# Nanobody design against a four helix bundle protein

The target was a four helix bundle protein from Bacteroidota.

Target sequence: MDCGHLILSLPTNVVNHAYSAQLIKSSSSVGANYRATRRAKSKADFINKFKIVEEETDESLFFLELIVEFNKEKRDKIAILYKEGEEILKIIVASLKTLRK

Starting nanobody: QVQLVESGGGSVQPGESLRLSCQASGRSIILMYMAWYRQAPGKQRELVARIGGGDRTRYGDSAWGRFTISRDNTRNTVYLQMTSLNVEDTAVYYCNGKAVELDPSGTLYRYWGRGTQVTVSS

Here is the predicted structure of the unmutated complex.
């Protein structure tokens, strides 16, 4: 899910700009690394790439946690994105368990 | 210059409890991603627990239901309360922190402690 709608709705200030930039980086990196798993050279390489995706997804959740602390009026929008990120993280963890079988 | 110093490790028997502390200096932890990782000999380092914005937590599979991460911002310290310890919990436990600078540098600063040994044996 794209975080761009949240970012466009935030007040412009130095704090929101810094956290939004980091959120864009981490969420874009999730997409790029997920596509890279299609080019994995081995099962071990695939698992390592998914571990990277897991870490970057958790970092995106971290940036949403920071953004809500400074933008409490956007809590409902942020909660929707956060829940979606948690569901993505659950899928990644389940995929890692399956790959180890 | 940020430093993370772990303490509270030691040897305990199965079923006992232990509390680890991670004292931070050089930066407030109030807006940091703080985490505990562990690494047993011959194994990859794994996430045990993390605490983020608004004190939201996530736990690794091995820790779920037995361990609690918390922090005290006035003491600039993160804790890991471990209960119902078993032999598989034997590892070096590392404190980890990540911080975003307010200027847009594009990278997270990452900090690691030197680790504290936890040994569970009968």

Every structure and outcome here was predicted, and none rests on a binding measurement.

## The binder's CDR2 and CDR3 loops

Variant 1 made the replacements G52N and G53A in the binder's CDR2 and V100G in CDR3 (numbered sequentially along the chain). The starting design, which served as the first reference, could not be placed reliably on the target, so the old residues had no assignable contacts. The variant was expected to be a weaker binder. Its placement was also uncertain, leaving no contacts to explain the result.

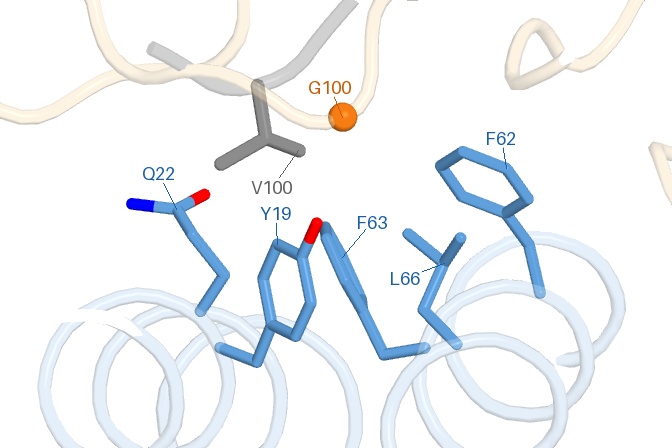
Binder replacement V100G, with the old side chain in gray, the new one in orange, and target Y19, Q22, F62, F63 and L66 in blue. Here and below, any dashes link polar atoms that lie close in one sampled model; a bond that most other predictions lack is treated as absent in the text.

Variant 2 changed CDR2 of the starting design with G53S and R58N, again at positions without known contacts. It too was expected to bind more weakly. No dependable binding mode emerged, so the effects of losing a flexible glycine and a positive charge could not be traced.

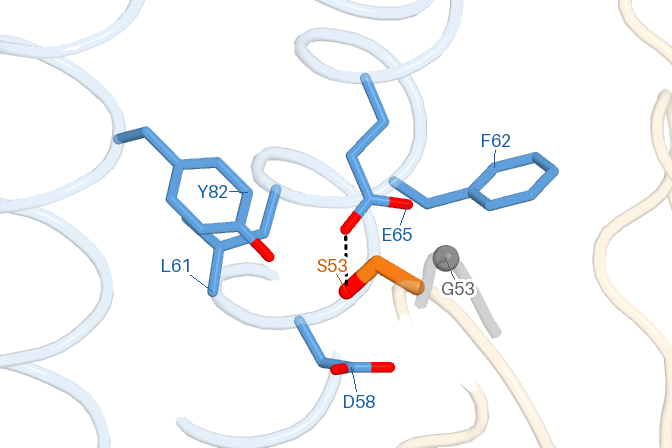
G53S with target D58, L61, F62, E65 and Y82, the old binder overlaid on the new pose.

Variant 3 introduced G106S and L108I in CDR3, where the old contacts were likewise unknown. A stronger binder was expected, and it became the reference. The nanobody now had a defined placement: S106 lay against target A18 and made a backbone hydrogen bond to target Q22, which I108 also touched. Serine is less flexible than glycine and may have steadied the loop, although neither replacement was tried alone.

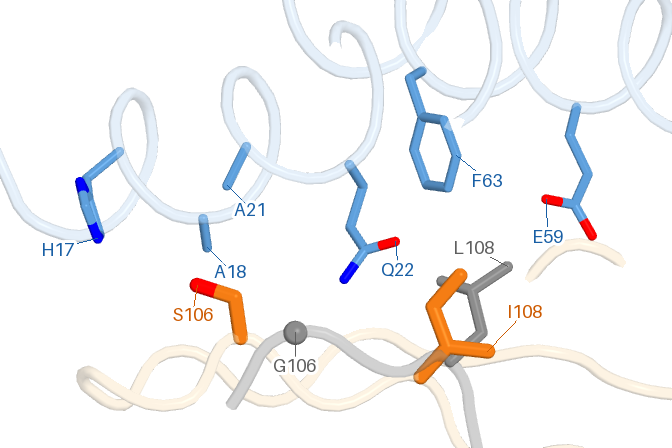
G106S and L108I with target H17, A18, A21, Q22, E59 and F63, the old binder overlaid on the new pose.

## The surface around target F62

Variant 4 carried only Y33G, in CDR1. The tyrosine had hydrogen bonded to target D58 and rested against both that residue and target F62. The variant was expected to be a stronger binder, and G33 was kept. The glycine only grazed F62, but binder K98 gained contact with that ring and binder V100 reached target A18. The bulky tyrosine had probably kept CDR3 from settling onto the target, at a cost greater than its own contacts were worth.

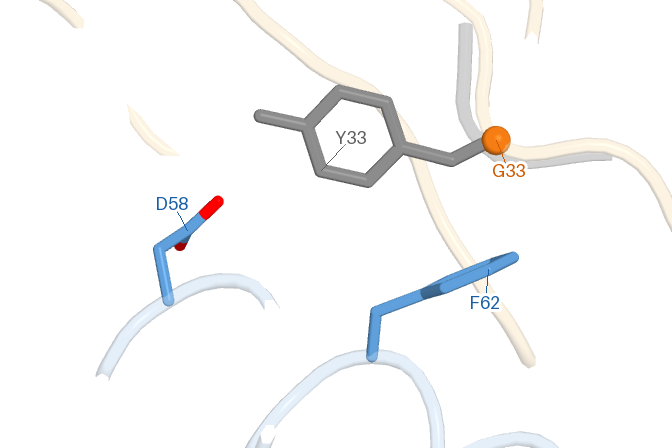
Y33G beside target D58 and F62.

Variant 5 combined G53S, K98R and I108L, the last restoring the original leucine. In the reference, G53 made a backbone hydrogen bond to target E65, K98 formed a salt bridge with target E59 and touched F62, and I108 met target Q22 and F63. Binding was expected to be stronger, and all three replacements were carried forward.

S53 kept the hydrogen bond and added packing against target E65 and L66. R98 bridged both target D58 and E59 while staying on F62, L108 retained only target F63, and binder L31 gained contact with target L66. Closer packing around L66 or the wider reach of arginine could have helped, but their shares could not be separated.

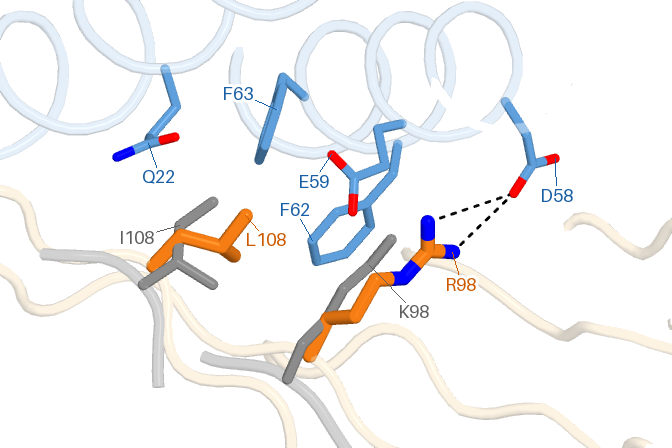
K98R and I108L with target Q22, D58, E59, F62 and F63.

Variant 6 changed all three CDRs through L31M, R56S and R98A. L31 had leaned on target L66 and F70, R56 on target E65 and Y82, and R98 had engaged target D58, E59 and F62. The result was expected to be a far weaker binder, so variant 5 remained the reference. The complex lost its defined arrangement, plausibly because serine and alanine offered neither the charge nor the reach of arginine at this acidic surface.

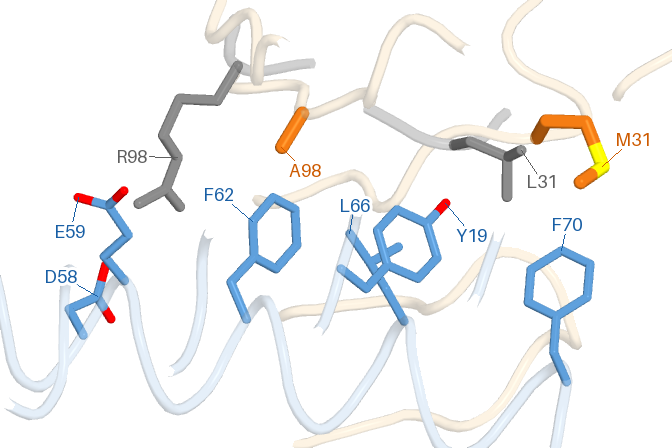
L31M and R98A with target Y19, D58, E59, F62, L66 and F70.

## Binder arginines and the target's acidic residues

Variant 7 paired R50E with T107F. Binder R50 had lain against target D58 and formed salt bridges with D58 and E65, whereas T107 only brushed target Q22. Much weaker binding was expected, and the pair was dropped. The variant had no reliable placement. A glutamate facing two target carboxylates would probably be repelled, though the large phenylalanine may also have interfered.

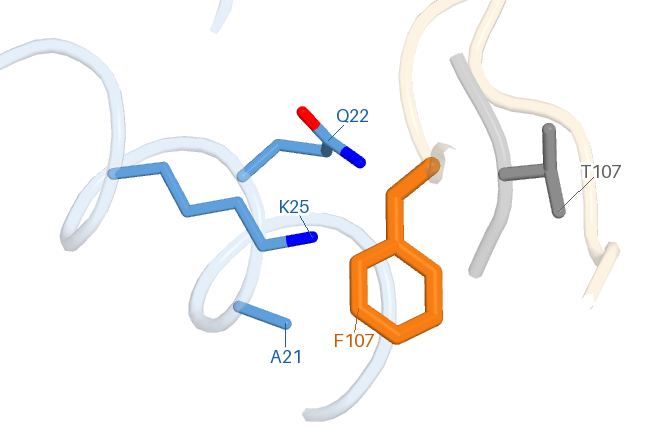
T107F with target A21, Q22 and K25, the variant overlaid on the earlier design's pose.

Variant 8 exchanged two arginines for tyrosines, R56Y and R98Y. R56 had contacted target E65 and Y82, while R98 had paired with target D58 and E59 and touched F62. This variant was also expected to be a far weaker binder and was not kept. Its position on the target was uncertain. Tyrosine is large but neutral, which suggested that bulk could not stand in for arginine's charge and flexibility at one or both sites.

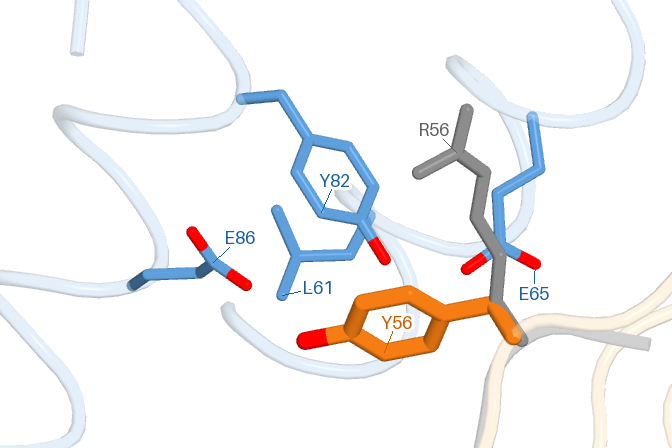
R56Y with target L61, E65, Y82 and E86, the variant overlaid on the earlier design's pose.

Variant 9 made R50H and R58Y in CDR2. R50 had bridged target D58 and E65, and binder R58 had formed salt bridges with target E54 and D58 while lying against D58 and L89. The expectation was a much weaker binder, and the reference stood. No trustworthy contacts could be assigned. Histidine is mostly uncharged at neutral pH, so the two replacements together probably dismantled the salt bridges around target D58.

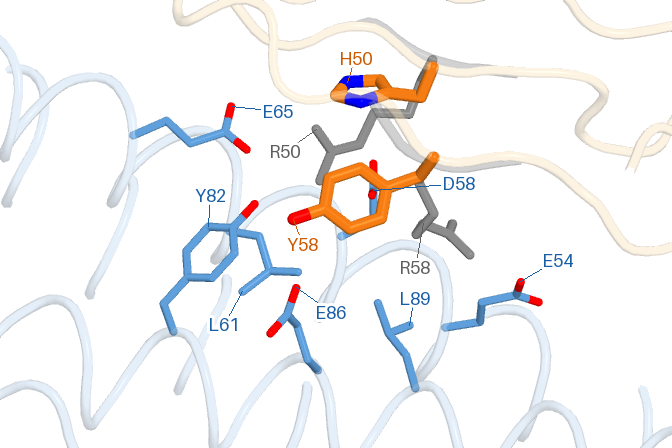
R58Y and R50H with target E54, D58, L61, E65, Y82, E86 and L89, the variant overlaid on the earlier design's pose.

Variant 10 reversed a single CDR3 charge with R110D, where the arginine had formed a salt bridge with target E59. It was expected to bind far more weakly, and R110 stayed. The aspartate made no lasting target contact. CDR2 also shifted: S53 and R56 lost their packing against target E65, while R56 gained salt bridges to target D58 and E65 and contact with L61. Those gains apparently could not offset exchanging an attraction to E59 for a likely repulsion.

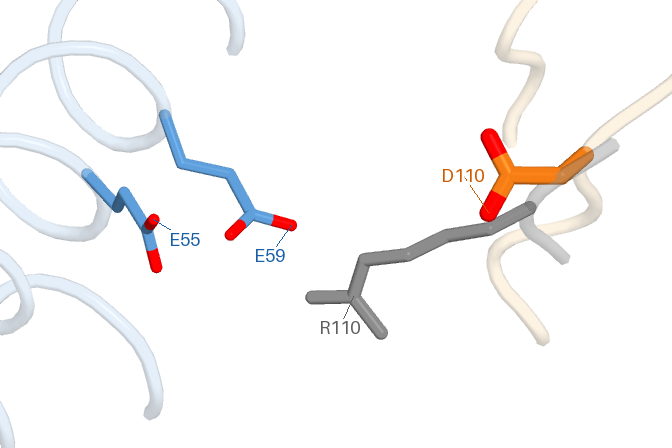
R110D beside target E55 and E59.

## Binder positions 31 and 98

Variant 11 joined L31R with R98K. L31 had rested on target L66 and F70, and R98 had bridged target D58 and E59 while touching F62. This combination was expected to be a stronger binder and became the reference. R31 kept both of the leucine's contacts, presumably through the hydrocarbon part of its side chain. K98 lay against target E59 and F62, with a salt bridge to E59 alone. Lysine may have fitted this spot better, and the added charge at 31 may have suited the acidic target.

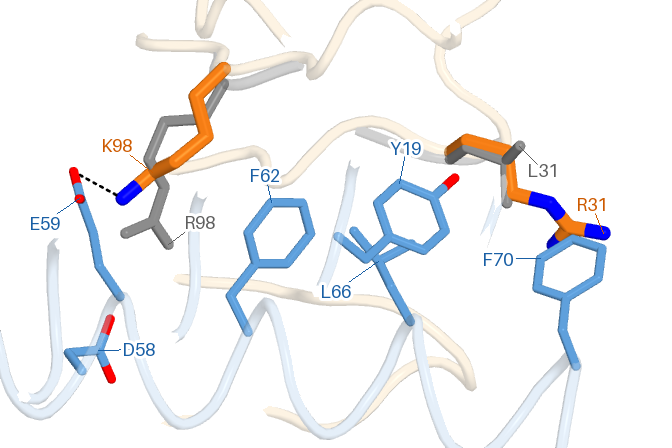
L31R and R98K with target Y19, D58, E59, F62, L66 and F70.

Variant 12 made K98R alone, replacing the lysine that touched target E59 and F62. A far weaker binder was expected, so K98 was retained. The arginine stayed on F62 but paired with target D58 instead of E59, and binder S53 lost its hydrogen bond to target E65 and its packing against E65 and L66. R98 had coexisted with those contacts in variant 5, where position 31 was leucine. Its cost therefore seemed to depend on context: alongside R31, it may have displaced CDR2.

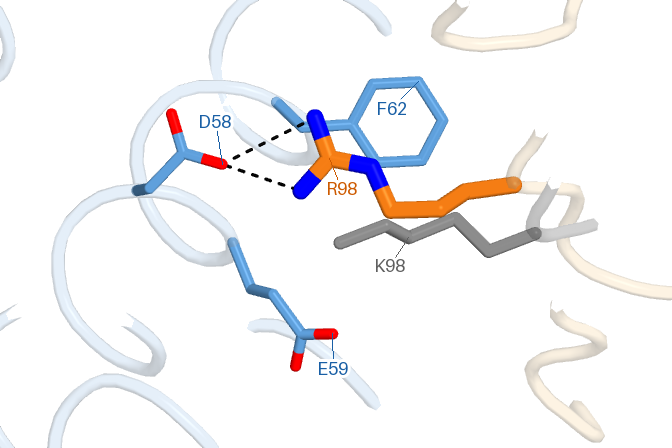
K98R beside target D58, E59 and F62.

## CDR2 near target E65 and CDR3 near target Y19

Variant 13 introduced G54A and D103Y. Both old residues had made only glancing contact, G54 with target E69 and D103 with target V14. The variant was expected to be a weaker binder and was set aside. A54 skimmed target E65, and Y103 found no stable partner. Binder S106 gained hydrogen bonds to target Q22 and the backbone of A18, but S53 lost its packing against target E65 and L66, as did R56 against E65. Glycine at 54 may have permitted a loop shape that seated those neighbors, although an effect of Y103 could not be excluded.

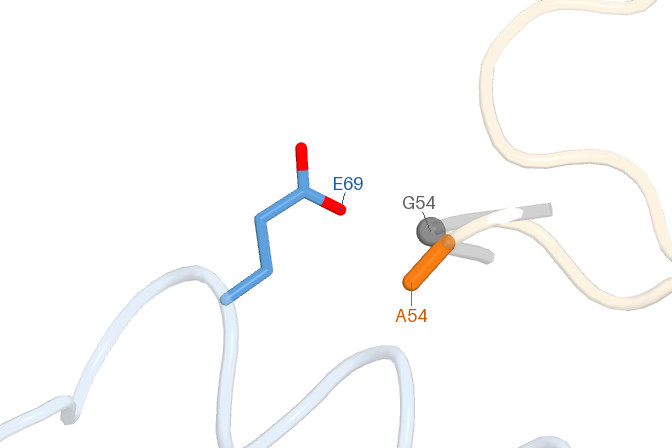
G54A beside target E69.

Variant 14 altered CDR3 with V100S, L102W and D103W. V100 had nestled among target A18, Y19, Q22 and F63, L102 had met target V15 and Y19, and D103 had scarcely reached target V14. Binding was expected to be much weaker, and none of the replacements was kept. The nanobody could no longer be placed with confidence. A polar serine probably suited this largely hydrophobic patch poorly, and the adjacent tryptophans may have crowded it.

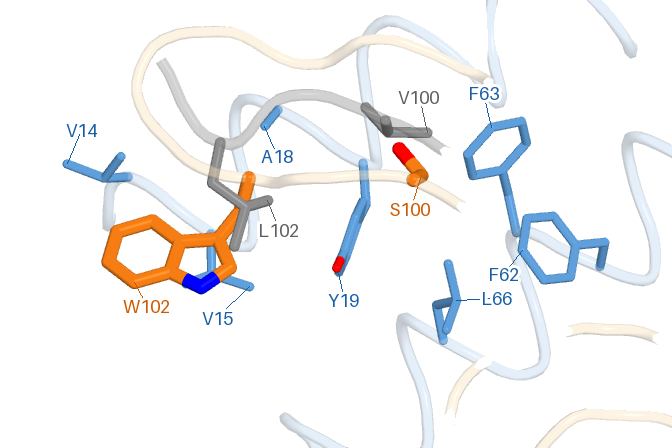
V100S and L102W with target V14, V15, A18, Y19, F62, F63 and L66.

Variant 15 combined R50V with K98R. R50 had supplied salt bridges to target D58 and E65, and K98 had contacted target E59 and F62. It was expected to be a far weaker binder, leaving the reference unchanged. No clear binding mode remained. Valine could not form those salt bridges, but K98R alone had already carried a large predicted penalty, so the cost of R50V itself was unresolved.

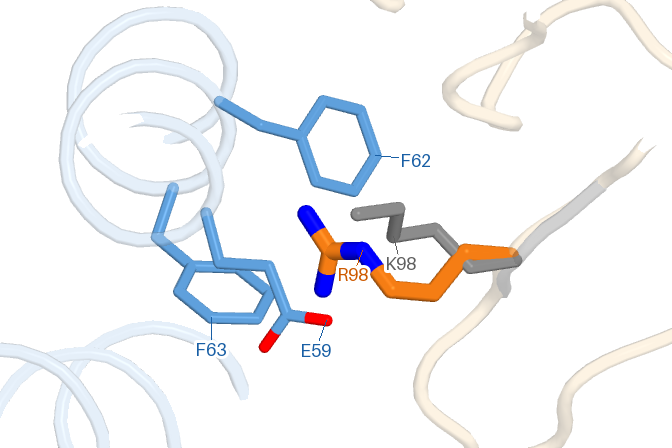
K98R with target E59, F62 and F63, the variant overlaid on the earlier design's pose.

Variant 16 made L102M and D103N, replacing the leucine on target V15 and Y19 and the aspartate that grazed target V14. Weaker binding was expected, and the pair was not adopted. M102 kept the leucine's partners and added target A18, while N103 had no persistent contact. These contacts did not readily explain the decline.

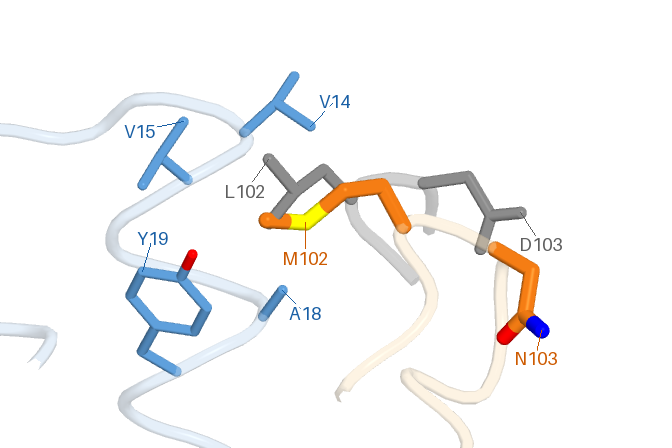
L102M and D103N with target V14, V15, A18 and Y19.

Variant 17 brought together S53Y, G54D and K98A. S53 had touched target E65 and L66, with a backbone hydrogen bond to E65. G54 had just reached target E69, and K98 had paired with target E59 while resting on F62. The variant was expected to be a much weaker binder and was discarded. It lacked a dependable placement. Crowding at 53, a new negative charge near the target's glutamates and the lost salt bridge at 98 were all plausible causes.

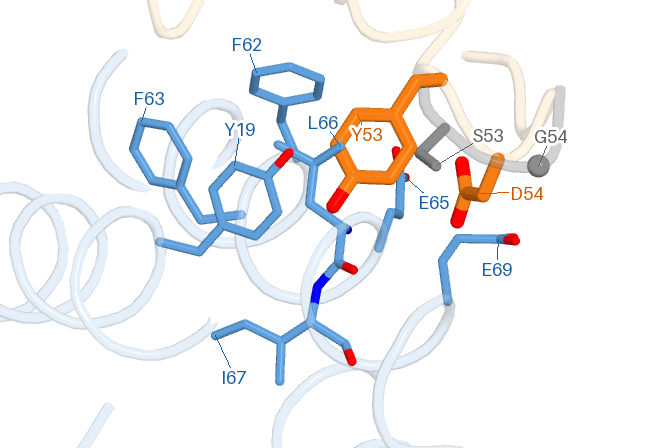
S53Y and G54D with target Y19, F62, F63, E65, L66, I67 and E69, the variant overlaid on the earlier design's pose.

## The whole interface

The best design was variant 11, which differed from the start by L31R, Y33G, G53S and G106S. It was expected to be a far stronger binder than the starting nanobody, and its interface was predicted with moderate confidence.

Final nanobody: QVQLVESGGGSVQPGESLRLSCQASGRSIIRMGMAWYRQAPGKQRELVARIGSGDRTRYGDSAWGRFTISRDNTRNTVYLQMTSLNVEDTAVYYCNGKAVELDPSSTLYRYWGRGTQVTVSS

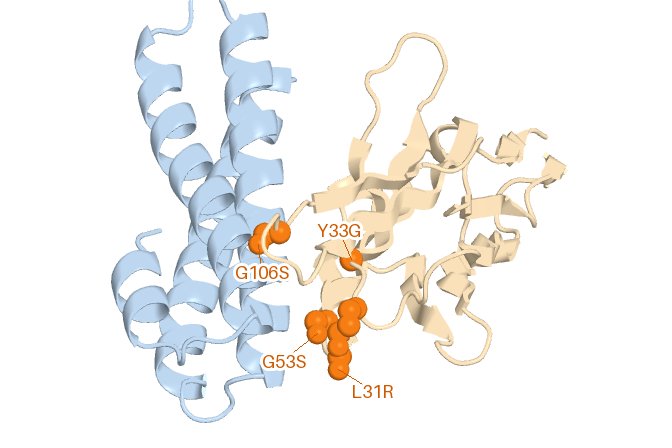
The final complex, with the target in pale blue, the binder in pale orange and the side chains that differ from the start as orange spheres.

The predictions favored a binder that met the target's acidic E54, D58, E59 and E65 with positive side chains. Binder R50, R58, K98 and R110 supplied the salt bridges, with the clearest evidence for charge at 110, which was reversed alone. Beside them, the favored design used moderately sized aliphatic residues, V100, L102 and L108, to cover target V15, A18, Y19 and F63. The long side chains of binder R31 and R56 lay against target L66 and F70 and target E65 and Y82, respectively. Binder framework residue Q44 hydrogen bonded to target K51 but was never varied.

Small residues were favored elsewhere in the binder's loops: glycine at 33 and, on the evidence of combined replacements only, serine at 53 and 106 and glycine at 54. The predictions argued against tyrosine at 33, arginine at 98 alongside R31, and acidic residues facing the target's carboxylates. They also disfavored combinations that removed the salt-bridging charges, took the valine from 100, or put large aromatic side chains into CDR2 or CDR3.